The target is a polyketide cyclase from Streptomyces.

Target sequence: MIPVNDKPLSKRTPEEVYASHGAALMAEDLDALAANFAEDAVIITPAGVRHGKDGARQNFTQLFSDLPQAEWDMKTTLFGGEILFLEWSATSAENNATHGVDTFVIRDGLIQAQTVRYALTPKSR

Starting nanobody, numbered sequentially along the chain: QLQLVESGGGLVQAGGSMRLSCAASRNVSFGEIGWHRQAPGKQRELVAKILITSTKYADSVKGRFTISRDNTKNTVYLQMNSLKVEDTAVYYCAARWLDSDYPYWGQGTQVTVSS

Structure prediction before any mutation:
């Protein structure tokens, strides 16, 4: 393995972390997704609260089951310091997602918290 | 696989304005998109770049050029105002992910600023 970059993760800006998150999301790479979350991250969905890298893997496993190989439309992206607000939708072979809303807290180069909600609809014809 | 197509170049008089477009064949929302230019006999230089919402400009264009994006069209723009003869160059759109060199480049569009 040849390291591409030796910069510590803690030096990443919130936008760099989000860019890494989005790339991992598009690749459906659970390990890369989890690597962006803090060990003590808090992840909140309408189904409950999960924690850390394992919690992230659980949530994204469910997301990819709901929205396999999705095309993502990031409608709104707003940074307020450590806080990122997203509005999004997605289309996939199984379902579409509408009214996607996330909040991230990104500090020390890692995702410290995420809330997320979206509505699934069957794929339209 | 990713294709980038520049458009909007041409001839313009000094003091004028021009907008360049870079259309991407795939979703580039999470990539770093940059405009570079190469004048005759010069090395290619970064003019402006955007990552998510963060932008950066070369000192020679700051205040005159604005980079922006329209994610619904997979298109990145370079608005060039108060053009100078020194801005004459072939302008290239480039994209990268992570901290790599830019592996994806368009074919370029000529901008010629006449006095």
């Amino acid at each position: 393995m040849i390291p591409v970059n030796d910069k510590p993760l803690s030096k990443r800006t919130p936008e760099e972390v989000y860019a890494s998150h989005g790339a991992a999301l598009m690749a459906e790479d659970l390990d890369a997704l989890a690597a962006n979350f803090a060990e003590d991250a808090v992840i909140i969905t309408p189904a409950g609260v999960r924690h850390g890298k394992d919690g992230a893997r659980q949530n994204f496993t469910q997301l990819f089951s709901d929205l396999p190989q999705a095309e993502w439309d990031m409608k709104t992206t707003l940074f307020g310091g450590e806080i990122l607000f997203l509005e999004w939708s997605a289309t996939s072979a199984e379902n579409n997602a509408t009214h996607g809303v996330d909040t991230f807290v990104i500090r020390d180069g890692l995702i410290q918290a995420q809330t997320v909600r979206y509505a699934l609809t069957p794929k339209s014809r | 696989q990713l294709q980038l197509v520049e458009s909007g170049g041409g001839l313009v008089q000094a003091g004028g304005s021009m907008r360049l477009s870079c259309a991407a064949s795939r979703n580039v929302s999470f990539g770093e998109i940059g405009w570079h230019r190469q004048a005759p006999g010069k090395q290619r230089e970064l003019v402006a770049k955007i990552l998510i919402t963060s932008t950066k400009y070369a000192d020679s264009v700051k205040g005159r050029f604005t980079i922006s994006r329209d994610n619904t069209k997979n298109t990145v723009y370079l608005q060039m105002n108060s053009l100078k003869v020194e801005d004459t160059a072939v302008y290239y759109c480039a994209a990268r992910w992570l901290d790599s060199d830019y592996p994806y480049w368009g074919q370029g569009t000529q901008v010629t600023v006449s006095s």

All structures and effects on binding here come from computational prediction, not measurement.

## Mutant 1

What do F30K in the binder's CDR1 and D99L in its CDR3 do together?

Predicted affinity decreases sharply, so the starting design remains the baseline, the best so far. Binder F30 lies against target Y18, A19, G22, M26 and M74, while binder D99 forms a salt bridge with target K7. The mutant cannot be placed reliably. A charge on that largely nonpolar patch, the loss of the ion pair, or both could be responsible.

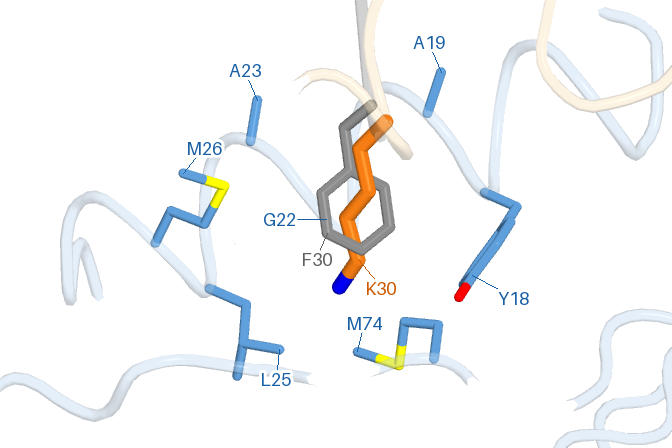
F30K overlaid on the baseline pose near target Y18, M26 and M74, with the old side chain gray, the new one orange and target residues blue. Throughout, dashed lines are the polar contacts of just the one model drawn; the text counts only contacts that most of the models share.

## Mutant 2

How does the binder fare with L51K in CDR2 and W97F in CDR3?

It underperforms badly in silico, with no dependable pose. In the baseline, L51 rests on target E16 and A19, and binder W97 grazes target A23. Lysine might pair with the glutamate, but probably covers the alanine less well than leucine. Either mutation could account for the drop.

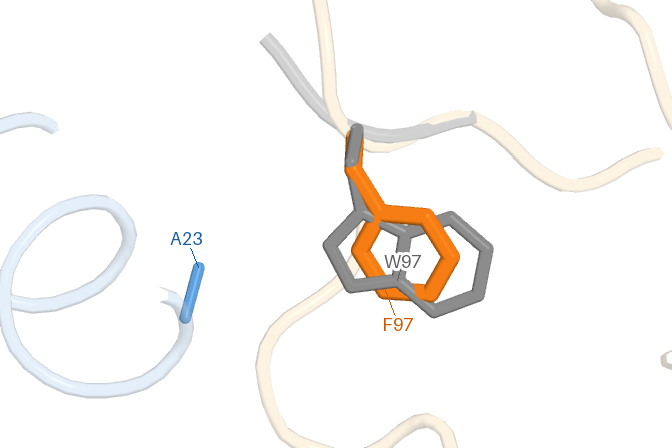
W97F overlaid on the baseline pose beside target A23.

## Mutant 3

What follows from I52V and S54R, both in CDR2?

Predicted affinity is essentially unchanged, and the baseline stays. Binder I52 contacts target E15, Y18, A19 and F79, whereas the shorter valine reaches only E15 and Y18. Arginine replaces the hydrogen bonds from binder S54 to target E15 with a salt bridge, and lies against target T13 and E15. Binder T53 loses its backbone hydrogen bond to that glutamate. Gains and losses may cancel.

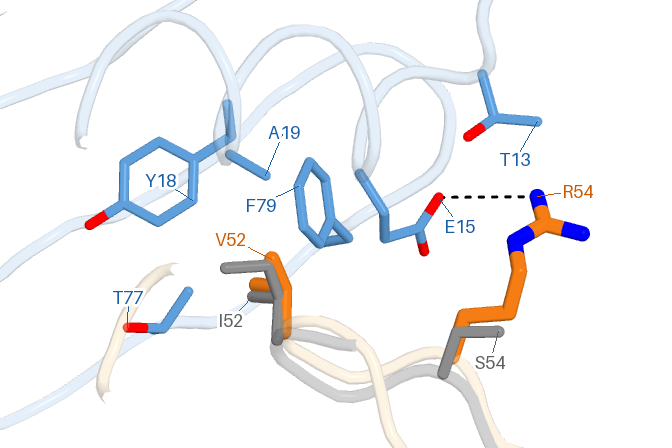
I52V and S54R with target T13, E15, Y18, A19 and F79.

## Mutant 4

What if histidine enters both CDR1 and CDR2, as F30H and I52H?

Predicted affinity falls steeply. Both original side chains touch target Y18 and A19 on a helix, with binder F30 also reaching target M26 and M74. No convincing complex emerges for the mutant. The polar rings probably suit this surface poorly, though their effects cannot be separated.

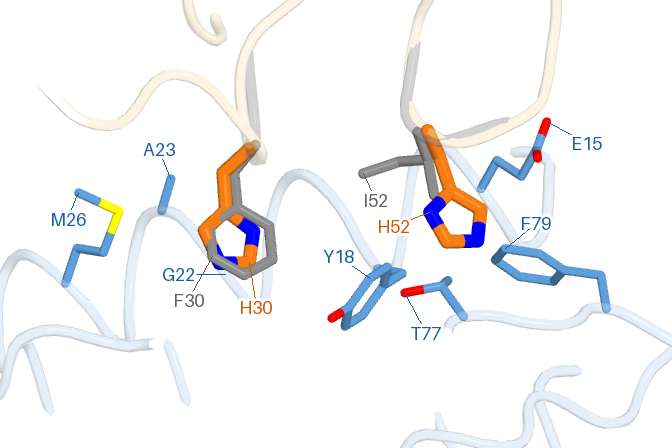
F30H and I52H overlaid on the baseline pose near target E15, Y18, M26 and F79.

## Mutant 5

Does I33V in CDR1 make a difference?

Yes: predicted affinity increases, and this mutant becomes the baseline. Neither residue makes lasting contact with the target, and binder T53 loses its backbone hydrogen bond to target E15. The contacts do not explain the gain.

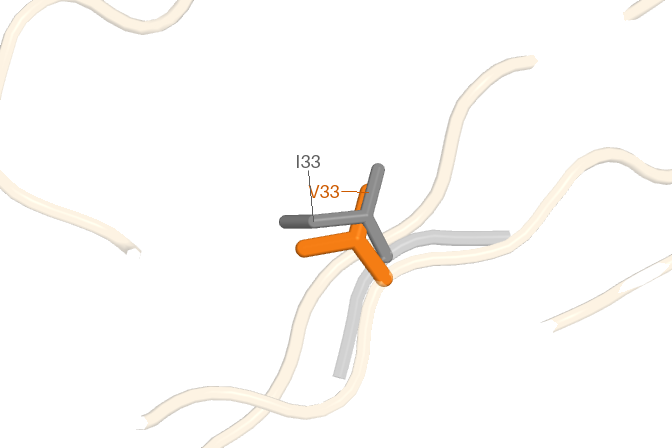
I33V, with no target residue near enough to show.

## Mutant 6

What is the effect of I52N alone in CDR2?

There is a large decrease in predicted affinity. Isoleucine supplies a branched hydrocarbon surface against target E15, Y18, A19 and F79, and with asparagine the binder's placement becomes uncertain. A likely reason is that a buried amide gives up water without finding replacement hydrogen bonds.

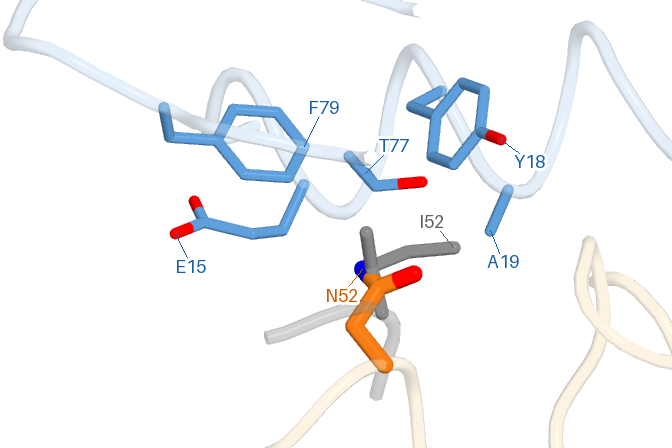
I52N with target E15, Y18, A19 and F79.

## Mutant 7

How do T53L in CDR2 and R96I in CDR3 compare with the baseline?

The pair underperforms by a wide margin in silico. Binder T53 hydrogen bonds to target E15; leucine, lacking a hydroxyl, does so through its backbone instead and leans on target F79. R96I removes a faint contact with target I2, and binder L98 moves from target E16 to M26. The lost hydroxyl may matter, but neither mutation is tested alone.

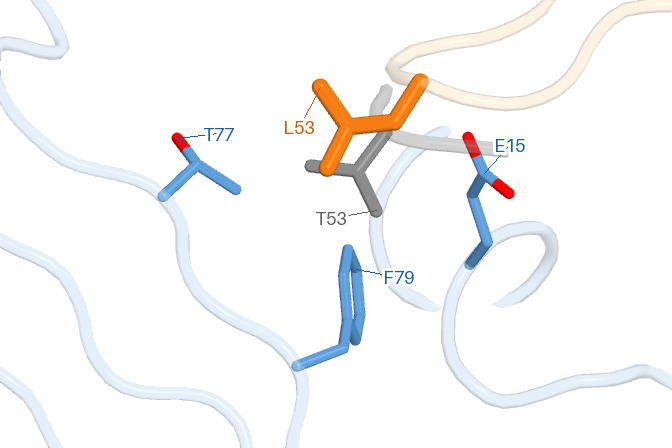
T53L with target E15, T77 and F79.

## Mutant 8

What happens when I52F puts an aromatic ring in CDR2?

Predicted affinity drops markedly. Isoleucine's packing against target E15, Y18, A19 and F79 gives way to an unresolved binding mode. Since phenylalanine is also hydrophobic, the site appears to select for size and shape as well.

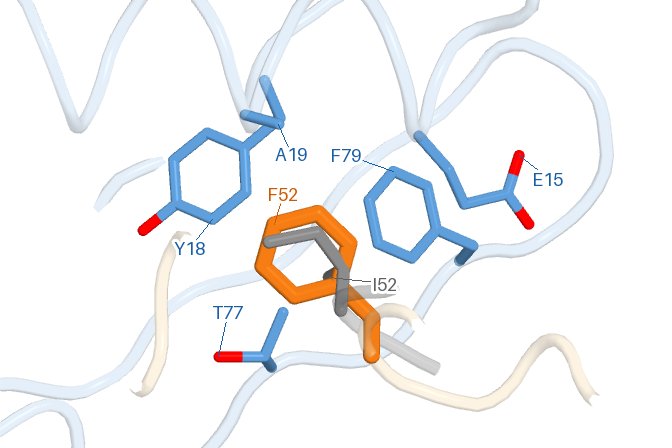
I52F with target E15, Y18, A19 and F79.

## Mutant 9

Where do I52Y in CDR2 and L98W in CDR3 leave the design?

They leave it far below the baseline in silico, without a trustworthy pose. Both enlarge side chains that already meet the target helix, binder I52 around target Y18 and binder L98 at target E16. Crowding at position 52 would agree with I52F, while the share due to L98W is unknown.

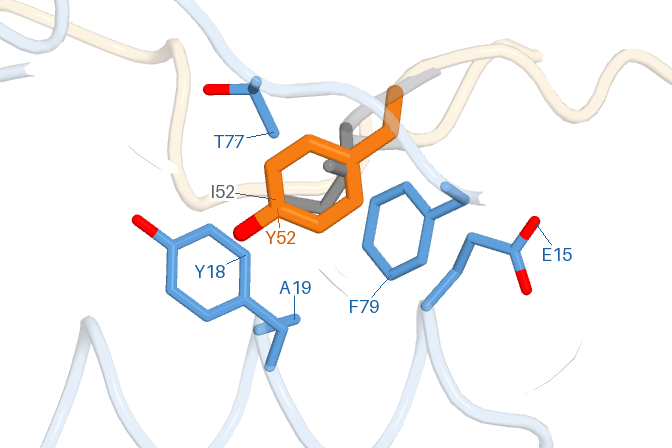
I52Y with target E15, Y18, A19 and F79.

## Mutant 10

What comes of shifting the binder's charge with E32K in CDR1 and D101N in CDR3?

Predicted affinity decreases. Neither acidic residue consistently touches the target, nor does the new lysine, and the asparagine only brushes target V4. Contacts offer little explanation, although a more positive binder may be less suitable here.

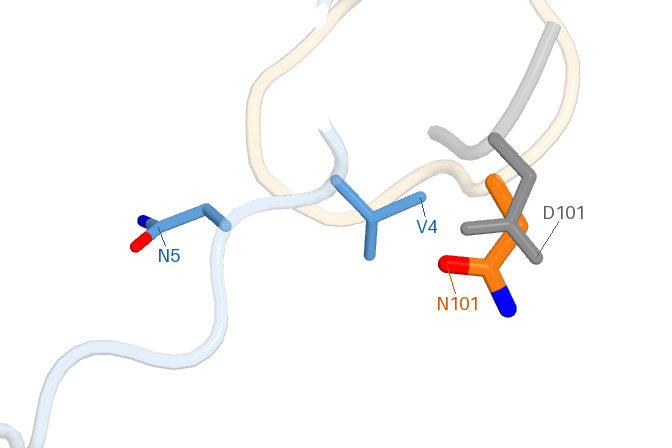
D101N with target V4 and N5.

## Mutant 11

How does the binder respond to R96W in CDR3?

It performs about the same in silico, and the mutation is not kept. The glancing contact of R96 with target I2 disappears, as does the packing of binder L98 against target E16. Mutant 7 loses these too, which hints that its decline comes from T53L or from isoleucine specifically at position 96.

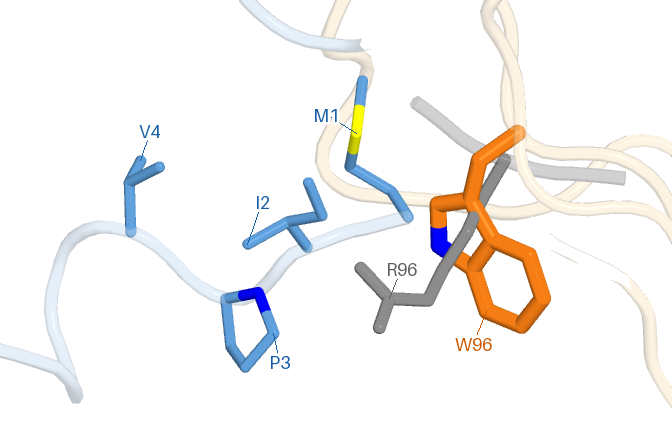
R96W with target M1, I2, P3 and V4.

## Mutant 12

What does W97P do in the same loop?

Predicted affinity decreases greatly, and no reliable complex is modelled. Binder W97 only skims target A23, so that contact seems too small to explain the result. Proline restricts the backbone and removes a large ring, either of which could reshape CDR3.

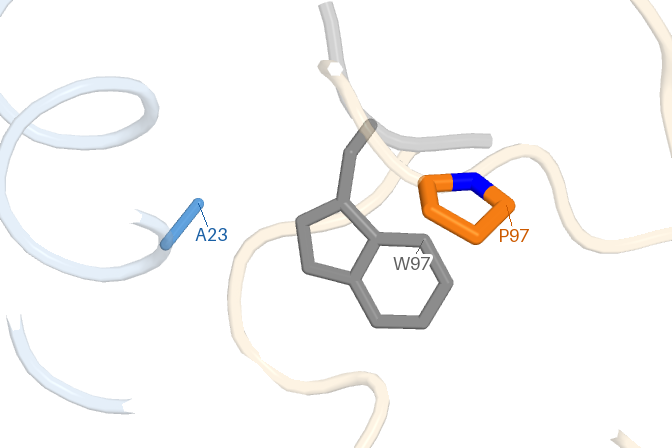
W97P beside target A23.

## Mutant 13

What results from combining V28I in CDR1 with Y102D in CDR3?

The mutant outperforms the baseline in silico, and both mutations are carried forward with I33V. Neither position holds a stable target contact before or after. An effect through loop shape or charge is possible, but neither mutation can be credited alone.

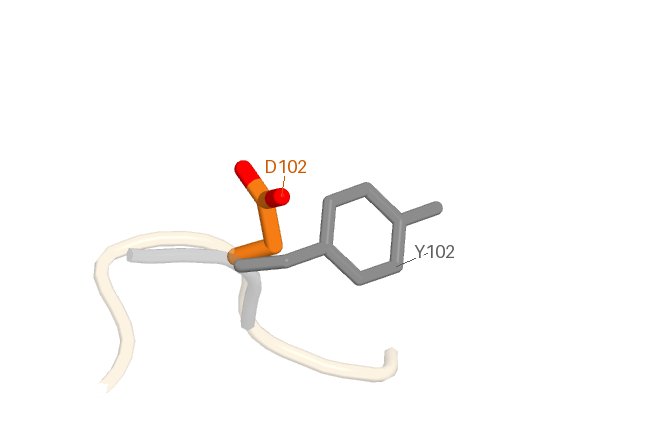
Y102D, with no target residue close enough to draw.

## Mutant 14

How does CDR1 take N27V together with F30N?

Predicted affinity is much lower, and the pose is indeterminate. Binder N27 sits against target M26 and hydrogen bonds to the backbone of target W72, a bond valine's side chain cannot make. F30N removes the ring covering target Y18, A19, G22, M26 and M74. This echoes F30K and F30H, though each has a companion mutation.

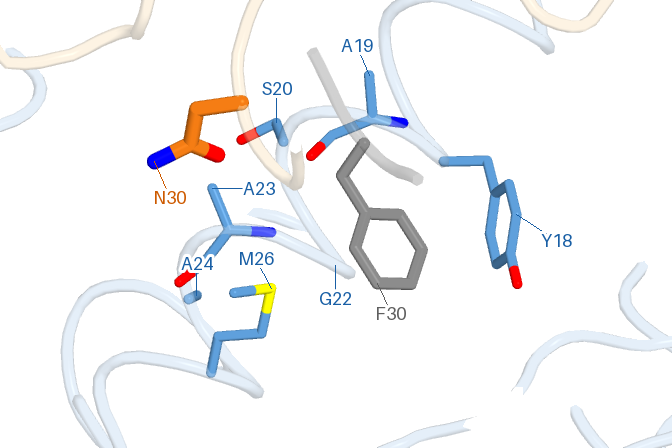
F30N overlaid on the baseline pose near target Y18, A19, G22 and M26.

## Mutant 15

Does I52L, which exchanges isomers in CDR2, change anything?

Yes: the mutant strongly underperforms in silico. Leucine touches target E15, Y18 and A19, just as isoleucine does in this baseline, but the binder shifts. Its S54 trades packing against target E15 for a hydrogen bond. Its framework also loses hydrogen bonds, from N71 to the backbone of target M74 and from T72 to target D73. The different branching plausibly displaces the binder enough to break these bonds.

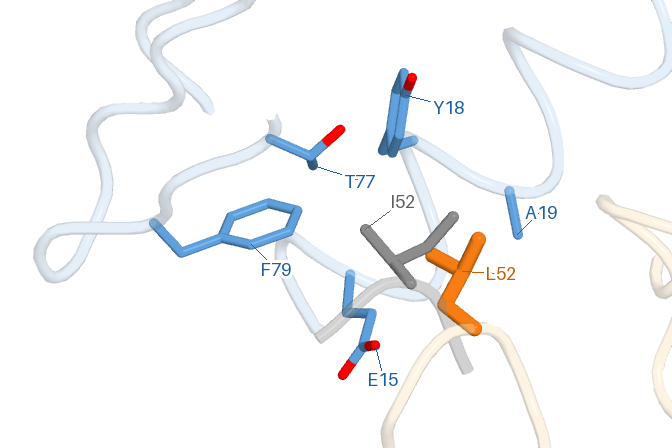
I52L with target E15, Y18, A19 and F79.

## Mutant 16

What do G31M in CDR1 and K56D in CDR2 bring about?

Predicted affinity increases, and both join the baseline. Neither position engages the target steadily before or after, but binder W97 now settles against target A23 and M26. This added nonpolar packing may be an indirect benefit of either mutation.

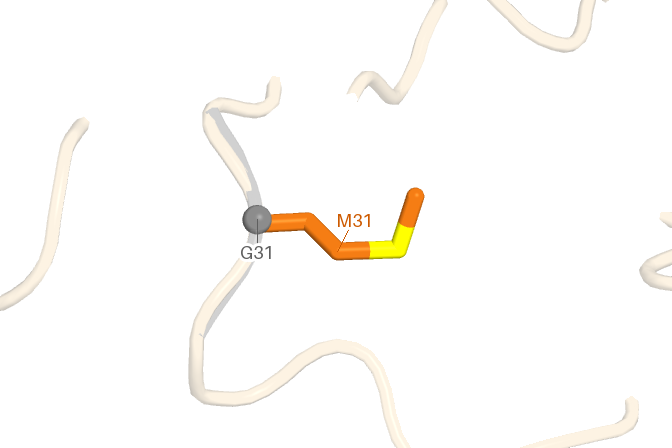
G31M, with no target residue near enough to show.

## What the predictions favor

The best design is mutant 16, which carries V28I, G31M, I33V, K56D and Y102D and far outperforms the start in silico.

Its sequence: QLQLVESGGGLVQAGGSMRLSCAASRNISFMEVGWHRQAPGKQRELVAKILITSTDYADSVKGRFTISRDNTKNTVYLQMNSLKVEDTAVYYCAARWLDSDDPYWGQGTQVTVSS

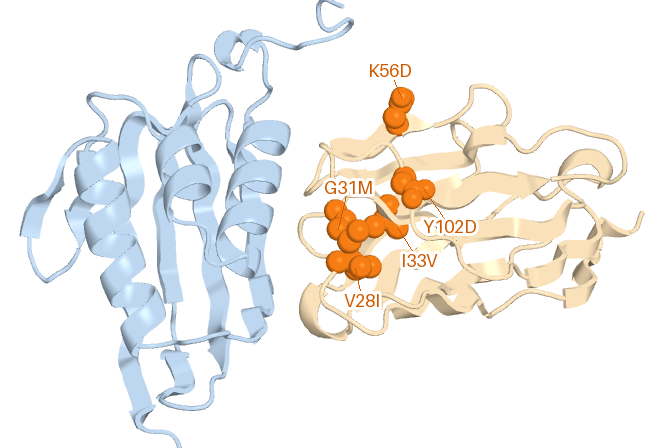
The final complex, with the target pale blue, the binder pale orange and side chains that differ from the start as orange spheres.

The predictions favor nonpolar side chains along the target helix: binder F30 over target Y18, A19, G22, M26 and neighboring M74; binder L51 and I52 around target A19; and binder W97 on target A23 and M26. Position 52 appears to need a compact, beta-branched side chain, since the only tolerated replacement tried is valine, alongside S54R.

Polar side chains border this patch. Binder T53 hydrogen bonds to target E15, while binder N27, N71 and T72 bond to the target strand at W72, M74 and D73, respectively.

All retained mutations lie outside steady contact, so supporting positions are worth varying. Added negative charge accompanies gains and added positive charge at noncontacting positions a loss, though only in paired mutations. The predictions argue against polar, aromatic or differently branched residues at binder position 52 and proline at 97, and, less certainly, against polar residues at 30 and removing the hydroxyl at 53.